# Reading a Mixed Surface: A Nanobody on the Phosphoenolpyruvate Synthase Regulatory Protein

How does one small protein satisfy a surface that is greasy in the middle and charged at the side? That is the chemical problem here. The target is the phosphoenolpyruvate synthase regulatory protein from Pseudomonadota, an enzyme that switches phosphoenolpyruvate synthase on and off; the sequence shown may be one domain of it. At the chosen site, the target's helices present a nonpolar patch built from Leu67, Tyr68, Leu71 and Val158. Nearby lie charged residues: Arg59 on a loop, and Arg112, Glu119 and Arg120 on helices. Nonpolar side chains suit the patch, while the charged groups call for polar or oppositely charged partners.

Target sequence: MEKELNTEAVAAEQGHHSIGNTKRYDARMEAVNFSLNHDDGVSDKNLQEADVILMGVSRSGKTPTCLYLALQYGIRAANYPLIPDDLESTDLPRMVKPYKDKLFGLTIQPERLQAIRQERRPNSAYARIDTCRSEVADAQSMFRRHGIPFANTTDKSVEELAVHILQACKLKRRF

The binder is a nanobody, a single antibody domain that makes contact largely through three loops, CDR1, CDR2 and CDR3. Numbering runs sequentially along each chain and follows no antibody scheme.

Starting nanobody: QVQLQESGGGLVQAGGSLRLSCAASGNTSAILFVGWYRQAPGKEREFVAAIFFGGAIFYADSVKGRFTISRDNAKNTVYLQMNSLKPEDTAVYYCASLLFGYWGQGTQVTVSS

Folding the sequences together gives this model.
């Protein structure tokens, strides 16, 4: 909120500077459409086509991060929500096992997660602090057990998270 | 609970302007990550513009230079100023709070030739 730098909208100027680069424009639009269409569900084809698969519990920041990666870097990011069934063990969910090299985990302080979930579903088991603590702990155990890189979203900007994801997953701007 | 209310749609002639508003009630965090999307009849929903917490702003290439997204934190509102409107801009426009997964009900924009 403290940063109101209009110059951070450089993406519009970068697109302006590259008016003749049709391949770059197509990659950005493809990634944005991929991110938009992926919110309807998880499929093996979508995981296969993704450049990176963001894993995390519900409300851990996956959706804005996926969109930012697409808009800023042209990265096709799949959103894999870790559900309670996935968290019953520290094994990777079956759908993501073939794509282990593409995985990046998002974690969050349980108290911050609770605040977001409480706004989403007040007074639910989903928003209880003990539920949030358990889910965050189980997800982090899974990430650590399988060597999955991860980052805490609590106090990081999406811009900062995106740089970590690019570095950890060896990704480059596609436009 | 957070609610999003779009307003500002309507009928306008080509070349005209409209300003859409996306007002959030309750939680000021609702406008930290806002995207505008549109859907024409029989077509897939498409991205229009987004504003992120850090101030980064993005536009679809089809609207660059004509549309401007902005945020007024005091009013808990995100705006989409649409200038030089074309018939192909005709659609229902939706705002979405990406952090909370909330969508507004949409506002119709119709651009006559």
């Amino acid at each position: 909120m403290e940063k109101e730098l209009n110059t951070e909208a450089v993406a519009a100027e970068q697109g302006h500077h590259s008016i003749g680069n049709t391949k770059r424009y197509d990659a950005r639009m493809e990634a944005v459409n991929f991110s938009l269409n992926h919110d309807d569900g998880v499929s093996d084809k979508n995981l296969q086509e993704a450049d990176v698969i963001l894993m995390g519990v519900s409300r851990s920041g996956k959706t804005p991060t996926c969109l930012y990666l697409a808009l800023q870097y042209g990265i096709r990011a799949a959103n894999y929500p870790l559900i309670p069934d996935d968290l019953e063990s520290t094994d990777l969910p079956r759908m993501v096992k073939p794509y282990k090299d593409k995985l990046f985990g998002l974690t969050i302080q349980p108290e911050r997660l609770q605040a977001i979930r409480q706004e989403r579903r007040p007074n639910s088991a989903y928003a209880r602090i003990d539920t949030c603590r358990s889910e965050v702990a189980d997800a982090q155990s899974m990430f650590r057990r399988h060597g999955i890189p991860f980052a805490n979203t609590t106090d990081k900007s999406v811009e900062e998270l995106a740089v970590h994801i690019l570095q950890a997953c060896k990704l480059k701007r596609r436009f | 609970q957070v609610q999003l209310q779009e307003s500002g749609g309507g009928l306008v002639q080509a070349g005209g302007s409209l300003r859409l508003s996306c007002a959030a009630s309750g939680n000021t965090s609702a406008i930290l990550f806002v995207g505008w999307y549109r859907q024409a009849p029989g077509k897939e929903r498409e991205f229009v513009a987004a504003i992120f917490f850090g101030g980064a702003i993005f536009y679809a290439d089809s609207v660059k230079g004509r549309f401007t997204i902005s945020r007024d934190n005091a009013k808990n509102t995100v705006y989409l100023q649409m200038n030089s409107l074309k018939p192909e801009d005709t659609a229902v426009y939706y705002c979405a709070s990406l952090l909370f997964g909330y969508w507004g009900q949409g506002t119709q924009v119709t651009v006559s030739s």

In the starting model, the binder's Phe52 and Phe58, both in CDR2, cover the nonpolar patch. Its CDR1 and CDR3 reach towards Arg59, Ile116 and Glu119. Every structure and every outcome here is computed, with no laboratory measurement behind it, so whether any of these designs really binds is unknown.

Each step applies its mutations to the reference, the best design so far. A design replaces the reference only if it is predicted to be better.

## 1. N27K

The first mutation puts lysine in place of Asn27 in CDR1, and it comes out far behind in the prediction. In the reference, Asn27 hydrogen-bonds to the target's Glu119 and rests against it. For Lys27, the model settles on no reliable placement. A positive charge might be expected to suit Glu119, so the contacts do not explain this result. The reference stays as it is.

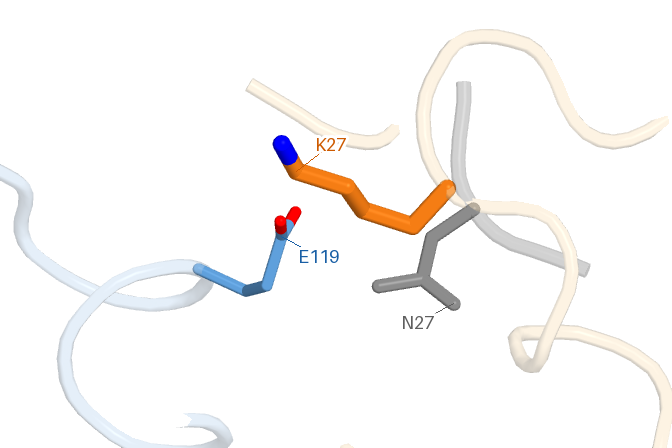
Close-up of N27K, with the variant laid onto the earlier design's pose: old side chain gray, new one orange, target residue Glu119 blue. In every panel, a dashed line is a polar contact in that particular model; the text follows the consensus of the predictions, so the two can differ.

## 2. F52L

Phe52 in CDR2 becomes leucine, and the mutation is predicted to be deleterious. Phe52 sits on the nonpolar patch, touching the target's Leu67, Tyr68, Leu71 and Val158. Leu52 is still nonpolar, but its position cannot be modelled with confidence. A likely reason for the loss is that leucine is smaller and lacks the aromatic ring, so it covers less of the patch. Phe52 remains in the reference.

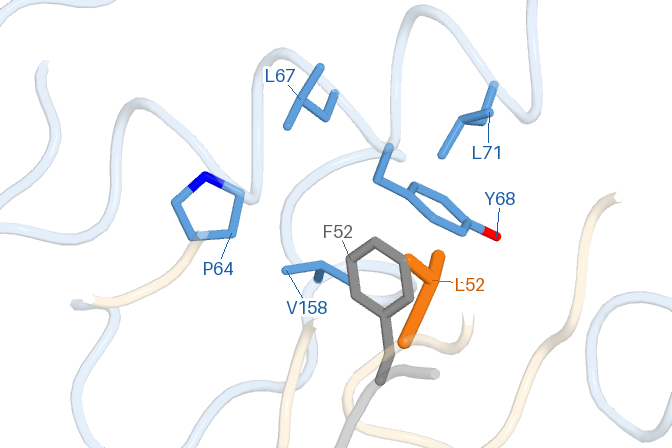
Close-up of F52L, with target residues Pro64, Leu67, Tyr68, Leu71 and Val158.

## 3. F100D

In CDR3, Phe100 is exchanged for aspartate, and the design underperforms in silico by a wide margin. Phe100 packs against the target's Glu119, while its backbone hydrogen-bonds to Arg59. The new residue has no trustworthy modelled position. The probable problem is charge: aspartate is negative, and so is Glu119. The reference is unchanged.

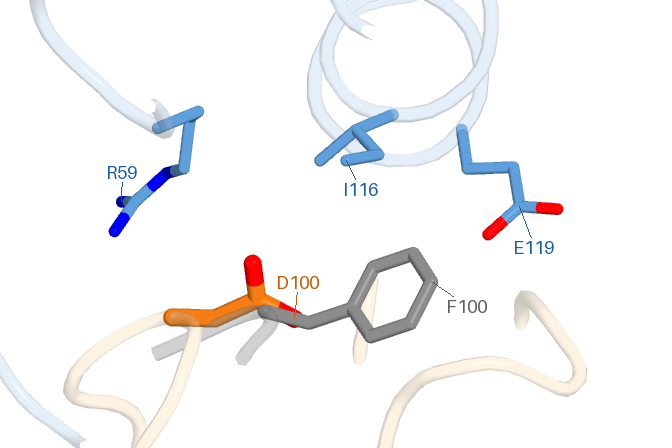
Close-up of F100D, with target residues Arg59, Ile116 and Glu119.

## 4. L99V

Next door in CDR3, Leu99 becomes valine, which is predicted to diminish binding. Leu99 places its side chain against the target's Ile116 and offers a backbone hydrogen bond to Arg59. Where Val99 would sit is left unresolved. Valine is nonpolar too but smaller, so it probably has less surface to offer Ile116. Leu99 is retained.

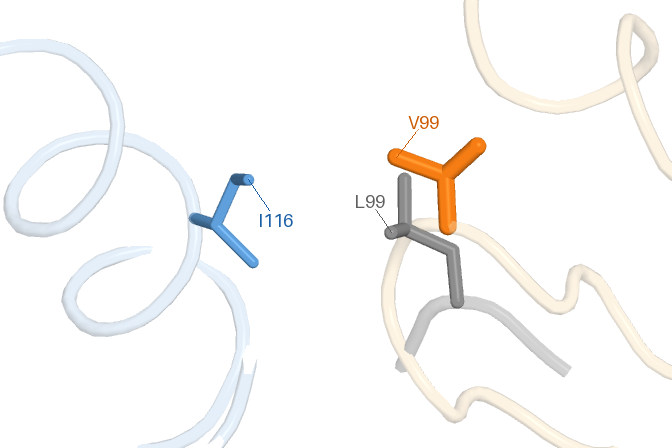
Close-up of L99V, with target residue Ile116.

## 5. F58P

Proline replaces Phe58 in CDR2, and the prediction places the design far behind the reference. Phe58 lies over the target's Tyr68, Leu71 and Gln72, extending the cover that Phe52 begins. No dependable pose emerges for Pro58. The swap gives up a large aromatic side chain for a small ring, which plausibly leaves this edge of the patch exposed. The reference keeps Phe58.

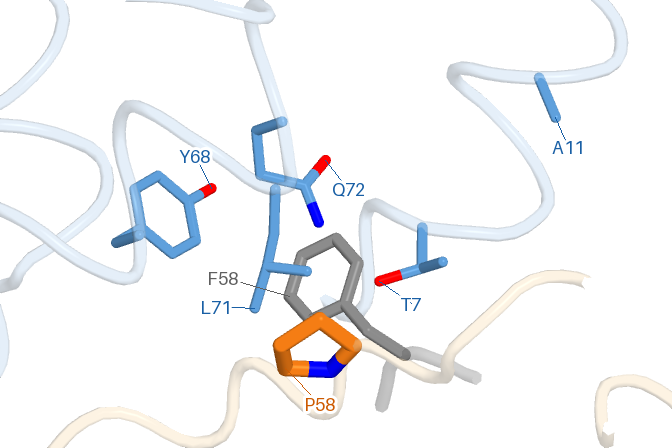
Close-up of F58P, with target residues including Tyr68, Leu71 and Gln72.

## 6. F33L, F52Y, I57T and G101P

Four mutations arrive together: F33L in CDR1, F52Y and I57T in CDR2, and G101P in CDR3. The combination is predicted to be strongly deleterious. In the reference, Phe33 touches the target's Pro64 and Val158, and Phe52 covers the nonpolar patch. Gly101 only grazes Arg59, and Ile57 has no steady contact. None of the four replacements can be placed reliably. One possible contributor is the polar hydroxyl that F52Y brings to a nonpolar patch, but the step cannot separate the four. All are dropped.

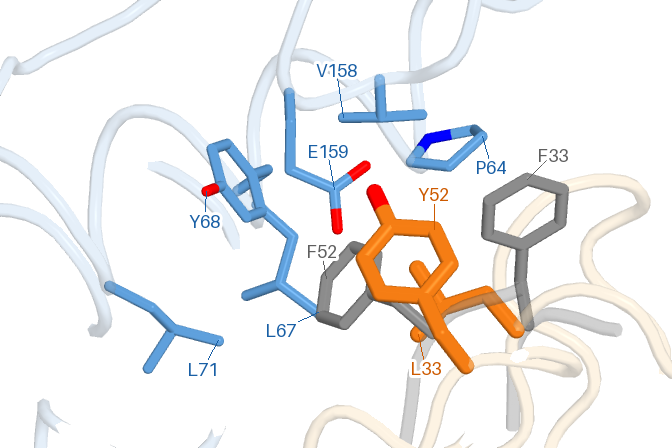
Close-up of F52Y and F33L, with the variant laid onto the earlier design's pose and target residues including Pro64, Leu67, Tyr68, Leu71 and Val158.

## 7. N27M, Y59T, L99G and Y102F

This step combines N27M in CDR1, Y59T in CDR2, and L99G and Y102F in CDR3. It falls far behind in the prediction. Asn27 and Tyr102 both hydrogen-bond to the target's Glu119, Tyr102 reaching its backbone. Leu99 packs on Ile116, and Tyr59 has no steady contact. The variant's own contacts are too uncertain to read. Methionine and phenylalanine cannot replace those side-chain hydrogen bonds, and glycine has no side chain for Ile116, so several losses may add up. The reference holds.

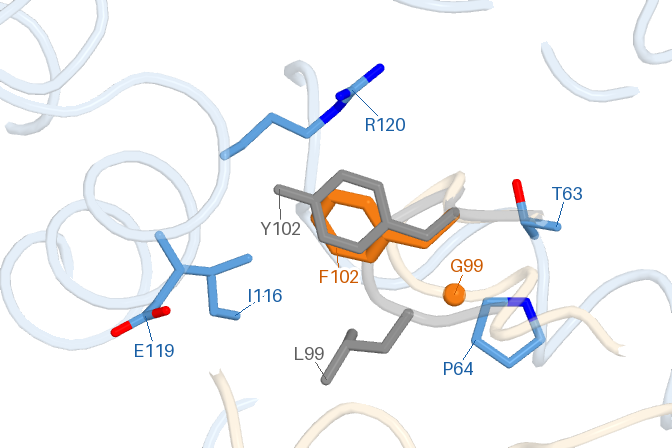
Close-up of L99G and Y102F, with the variant laid onto the earlier design's pose and target residues Thr63, Pro64, Ile116, Glu119 and Arg120.

## 8. F33L, G54E, I57T and F100S

Here F33L returns alongside G54E and I57T in CDR2 and F100S in CDR3. Again the set is predicted to diminish binding severely. Phe33 and Phe100 both make nonpolar contact in the reference, whereas Gly54 only brushes the target's Glu159 and Ile57 has no steady partner. The model finds no firm position for any of the new residues. G54E would bring a negative charge towards the negative Glu159, a plausible penalty, though its share of the loss is unknown. None of the four is kept.

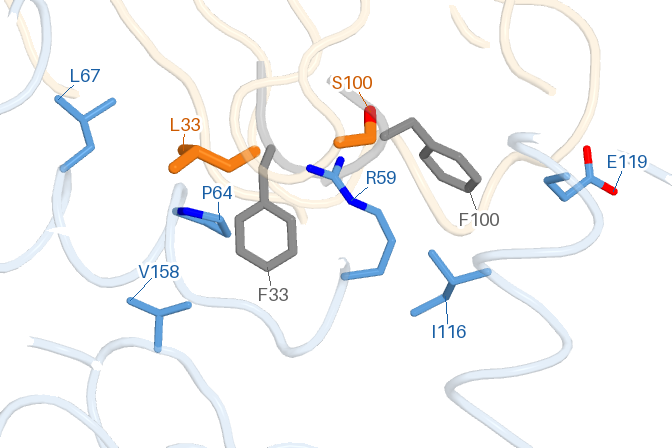
Close-up of F33L and F100S, with the variant laid onto the earlier design's pose and target residues including Arg59, Pro64, Ile116, Glu119 and Val158.

## 9. F100Y

Phe100 gives way to tyrosine, and the mutation is predicted to be neutral. This time the new residue is placed clearly. Tyr100 still packs against the target's Glu119 and adds Ile116, and its backbone hydrogen-bonds to Arg120 as well as Arg59. Tyrosine keeps the aromatic ring, which probably explains why it is tolerated, but the extra contacts bring no predicted gain. With no improvement to carry forward, the reference retains Phe100.

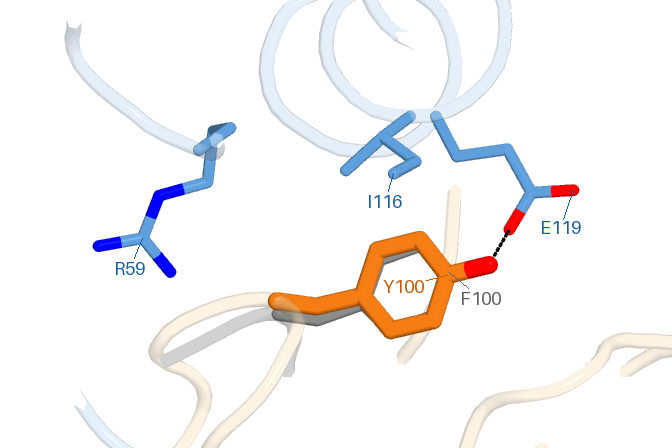
Close-up of F100Y, with target residues Arg59, Ile116 and Glu119.

## 10. L32M, F53H, F58Y and L98G

L32M in CDR1, F53H and F58Y in CDR2, and L98G in CDR3 are tried as a group, which comes out far behind in the prediction. Leu32 and Phe53 have no steady target contact in the reference. Phe58 covers Tyr68, Leu71 and Gln72, and Leu98 rests on Pro64. The replacements have no reliable modelled contacts. L98G removes a nonpolar side chain and may cost the packing on Pro64, but the blame cannot be divided. The reference does not move.

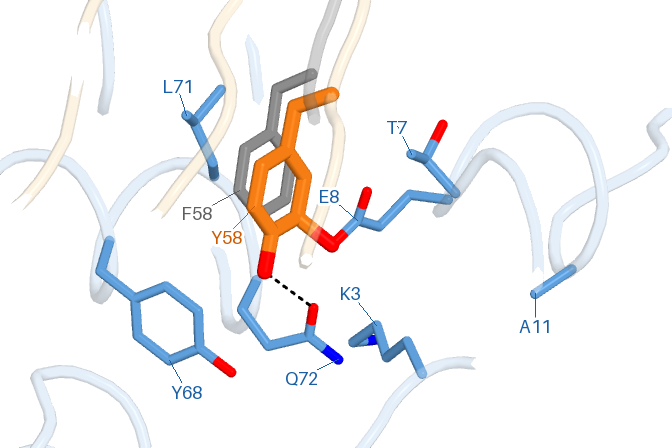
Close-up of F58Y, with target residues including Tyr68, Leu71 and Gln72.

## 11. N27G, L98F, F100Y and Y102K

N27G in CDR1 joins L98F, F100Y and Y102K in CDR3, and the result is level with the reference in silico. The contacts are redistributed. Gly27 only skims the target's Glu119, and Lys102 loses Tyr102's hydrogen bond to that residue's backbone. Meanwhile, Phe98 covers Leu67 as well as Pro64, and Tyr100 gains a hydrogen bond to Glu119. The gains may offset the losses, though the step cannot prove it. The reference is retained.

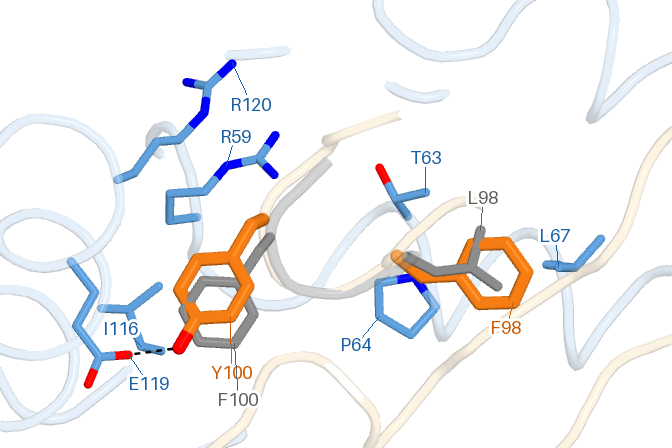
Close-up of F100Y and L98F, with target residues including Pro64, Leu67, Ile116, Glu119 and Arg120.

## 12. L99T

Leu99 becomes threonine, and this single mutation is predicted to be strongly deleterious. The residue it replaces packs on the target's Ile116, and no confident position is found for Thr99. Threonine is both smaller and more polar than leucine, a poor match for a nonpolar neighbour, which is the likely reason. Leu99 stays.

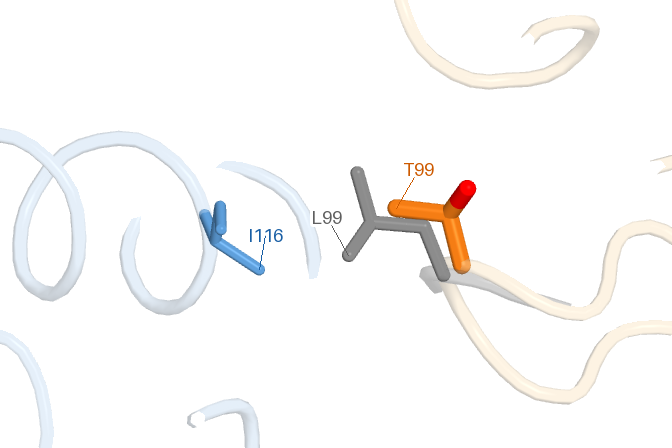
Close-up of L99T, with target residue Ile116.

## 13. G54E, G55S, I57T and L99V

Three CDR2 mutations, G54E, G55S and I57T, are joined by L99V in CDR3. The group underperforms in silico by a large margin. Of the original residues, Leu99 has the substantial contact, on Ile116; Gly54 touches Glu159 only lightly, and Gly55 and Ile57 have no steady contact. The new arrangement cannot be modelled reliably. L99V is already unfavourable alone in step 4, so it may contribute here, but the rest remains unassigned. The reference is still the starting design.

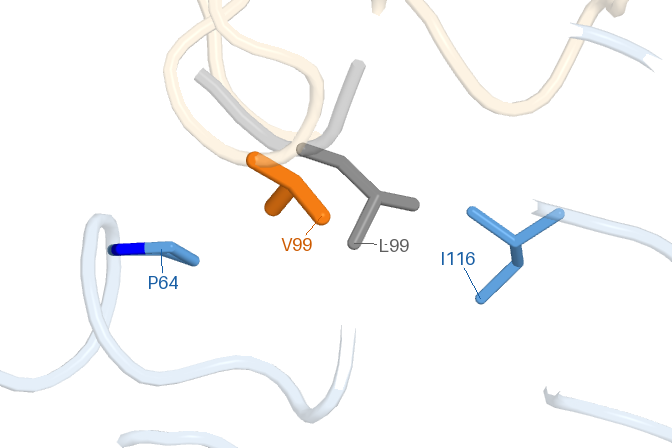
Close-up of L99V, with the variant laid onto the earlier design's pose and target residues Pro64 and Ile116.

## 14. L32Q

Leu32 in CDR1 becomes glutamine, and the design is far ahead in the prediction. Leu32 has no steady contact with the target, whereas Gln32 hydrogen-bonds to Arg112. The binder's Trp103 also gains packing on the target's Leu36. A polar side chain suits a charged arginine better than leucine does, which probably accounts for part of the gain. This design becomes the new reference, so Gln32 is carried forward.

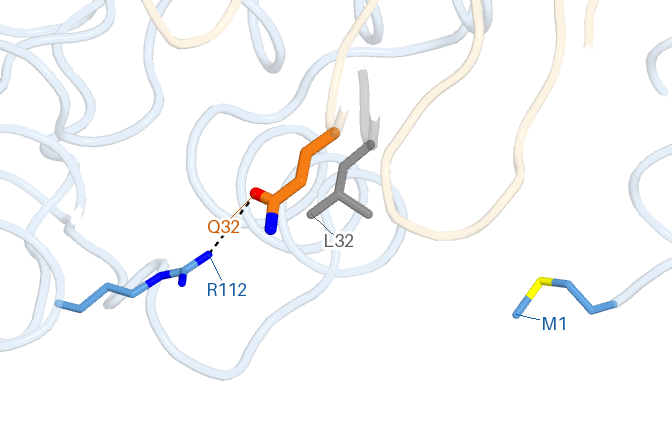
Close-up of L32Q, with target residues Met1 and Arg112.

## 15. F52G, G54L, F100I and Y102W

On the new reference, F52G and G54L in CDR2 are combined with F100I and Y102W in CDR3. The set is predicted to be strongly deleterious. Phe52 now touches Pro64 as well as the nonpolar patch. Phe100 packs on Ile116, Glu119 and Arg120, and Tyr102 hydrogen-bonds to the backbone of Arg120. The replacements lack any dependable pose. F52G strips away a large aromatic side chain, a likely but unisolated cause. The reference with Gln32 stands.

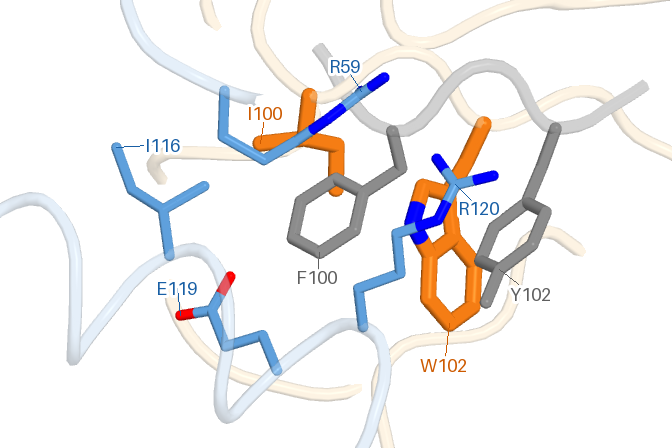
Close-up of F100I and Y102W, with target residues Arg59, Ile116, Glu119 and Arg120.

## 16. S29L

Ser29 in CDR1 is replaced by leucine, and the design drops far behind in the prediction. Ser29 hydrogen-bonds to the target's Glu119; Leu29 has no steady target contact. Leucine's nonpolar side chain cannot make that bond, which probably matters beside a charged residue. The binder's Lys64 also moves out of its like-charge proximity to the target's Arg28, but that relief does not rescue the design. Ser29 is kept.

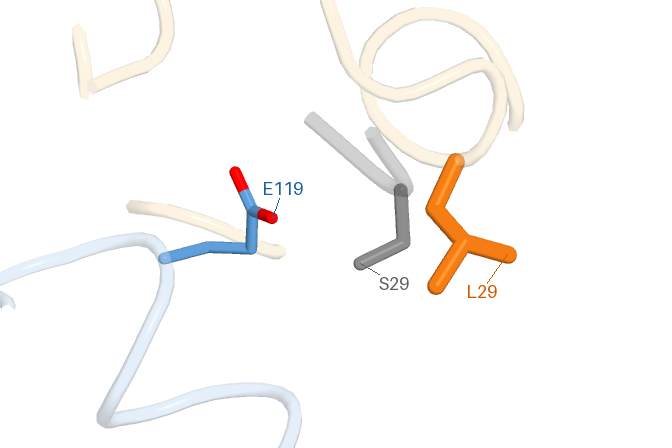
Close-up of S29L, with target residue Glu119.

## 17. F33S, L99I, G101E and Y102I

F33S in CDR1 is combined with L99I, G101E and Y102I in CDR3, and the design outperforms the reference in silico. Ser33 and Ile99 make only slight contacts, Ile102 still packs on Arg120, and Trp103 loses its contact with Leu36. The clear addition is Glu101, which forms a salt bridge with the target's Arg59 and a hydrogen bond to Thr63. Opposite charges make this a plausible source of the gain, but no step tests G101E alone. All four mutations enter the new reference.

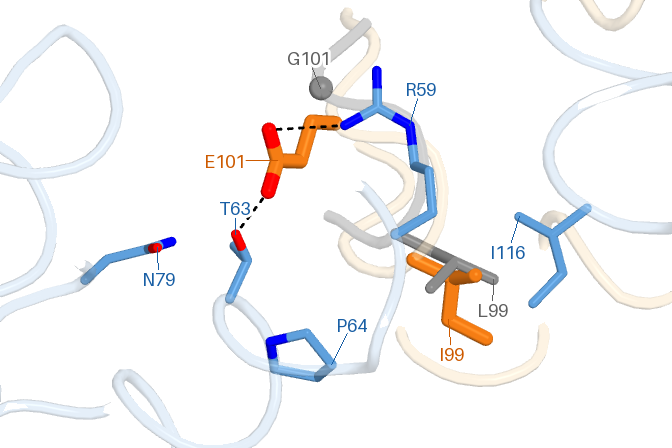
Close-up of L99I and G101E, with target residues including Arg59, Thr63, Pro64 and Ile116.

## The final design

The last reference is the best design overall, and it is predicted to be far better than the starting one. It carries L32Q, F33S, L99I, G101E and Y102I.

Final nanobody: QVQLQESGGGLVQAGGSLRLSCAASGNTSAIQSVGWYRQAPGKEREFVAAIFFGGAIFYADSVKGRFTISRDNAKNTVYLQMNSLKPEDTAVYYCASLIFEIWGQGTQVTVSS

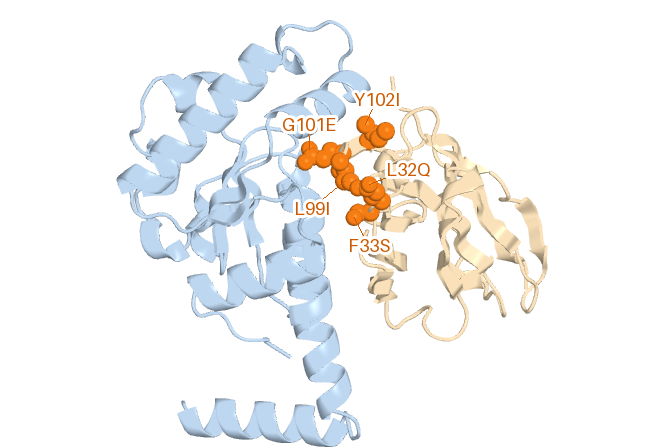
The whole final complex, with the target pale blue, the binder pale orange, and the side chains that differ from the start shown as orange spheres.

## What this target wants from a binder

The modelled final interface deserves moderate confidence. Phe52 and Phe58 cover the nonpolar patch, and the predictions favor keeping both as phenylalanine. F52L and F58P each lose ground alone, while tyrosine at either position appears only in failing groups, so its own effect is unknown.

At position 100, an aromatic side chain looks safest: tyrosine is neutral, but aspartate is strongly unfavorable. Position 99 favors a nonpolar residue larger than valine. Leucine serves well, and isoleucine is accepted within the last combination, whereas valine and threonine both lose alone.

Near the charged residues, polarity pays. Ser29 is worth keeping opposite Glu119, and glutamine at position 32 is the clearest single gain, although its bond to Arg112 is not among the final model's listed contacts. Glutamate at position 101 is a promising partner for Arg59, with its separate effect still untested. Asn27 should not become lysine, even though its contacts do not say why.

Positions 33 and 102 look more adaptable, since the best design changes both. The predictions advise against shrinking the aromatic cover over the patch, placing a negative charge at position 100, or putting a nonpolar side chain at position 29.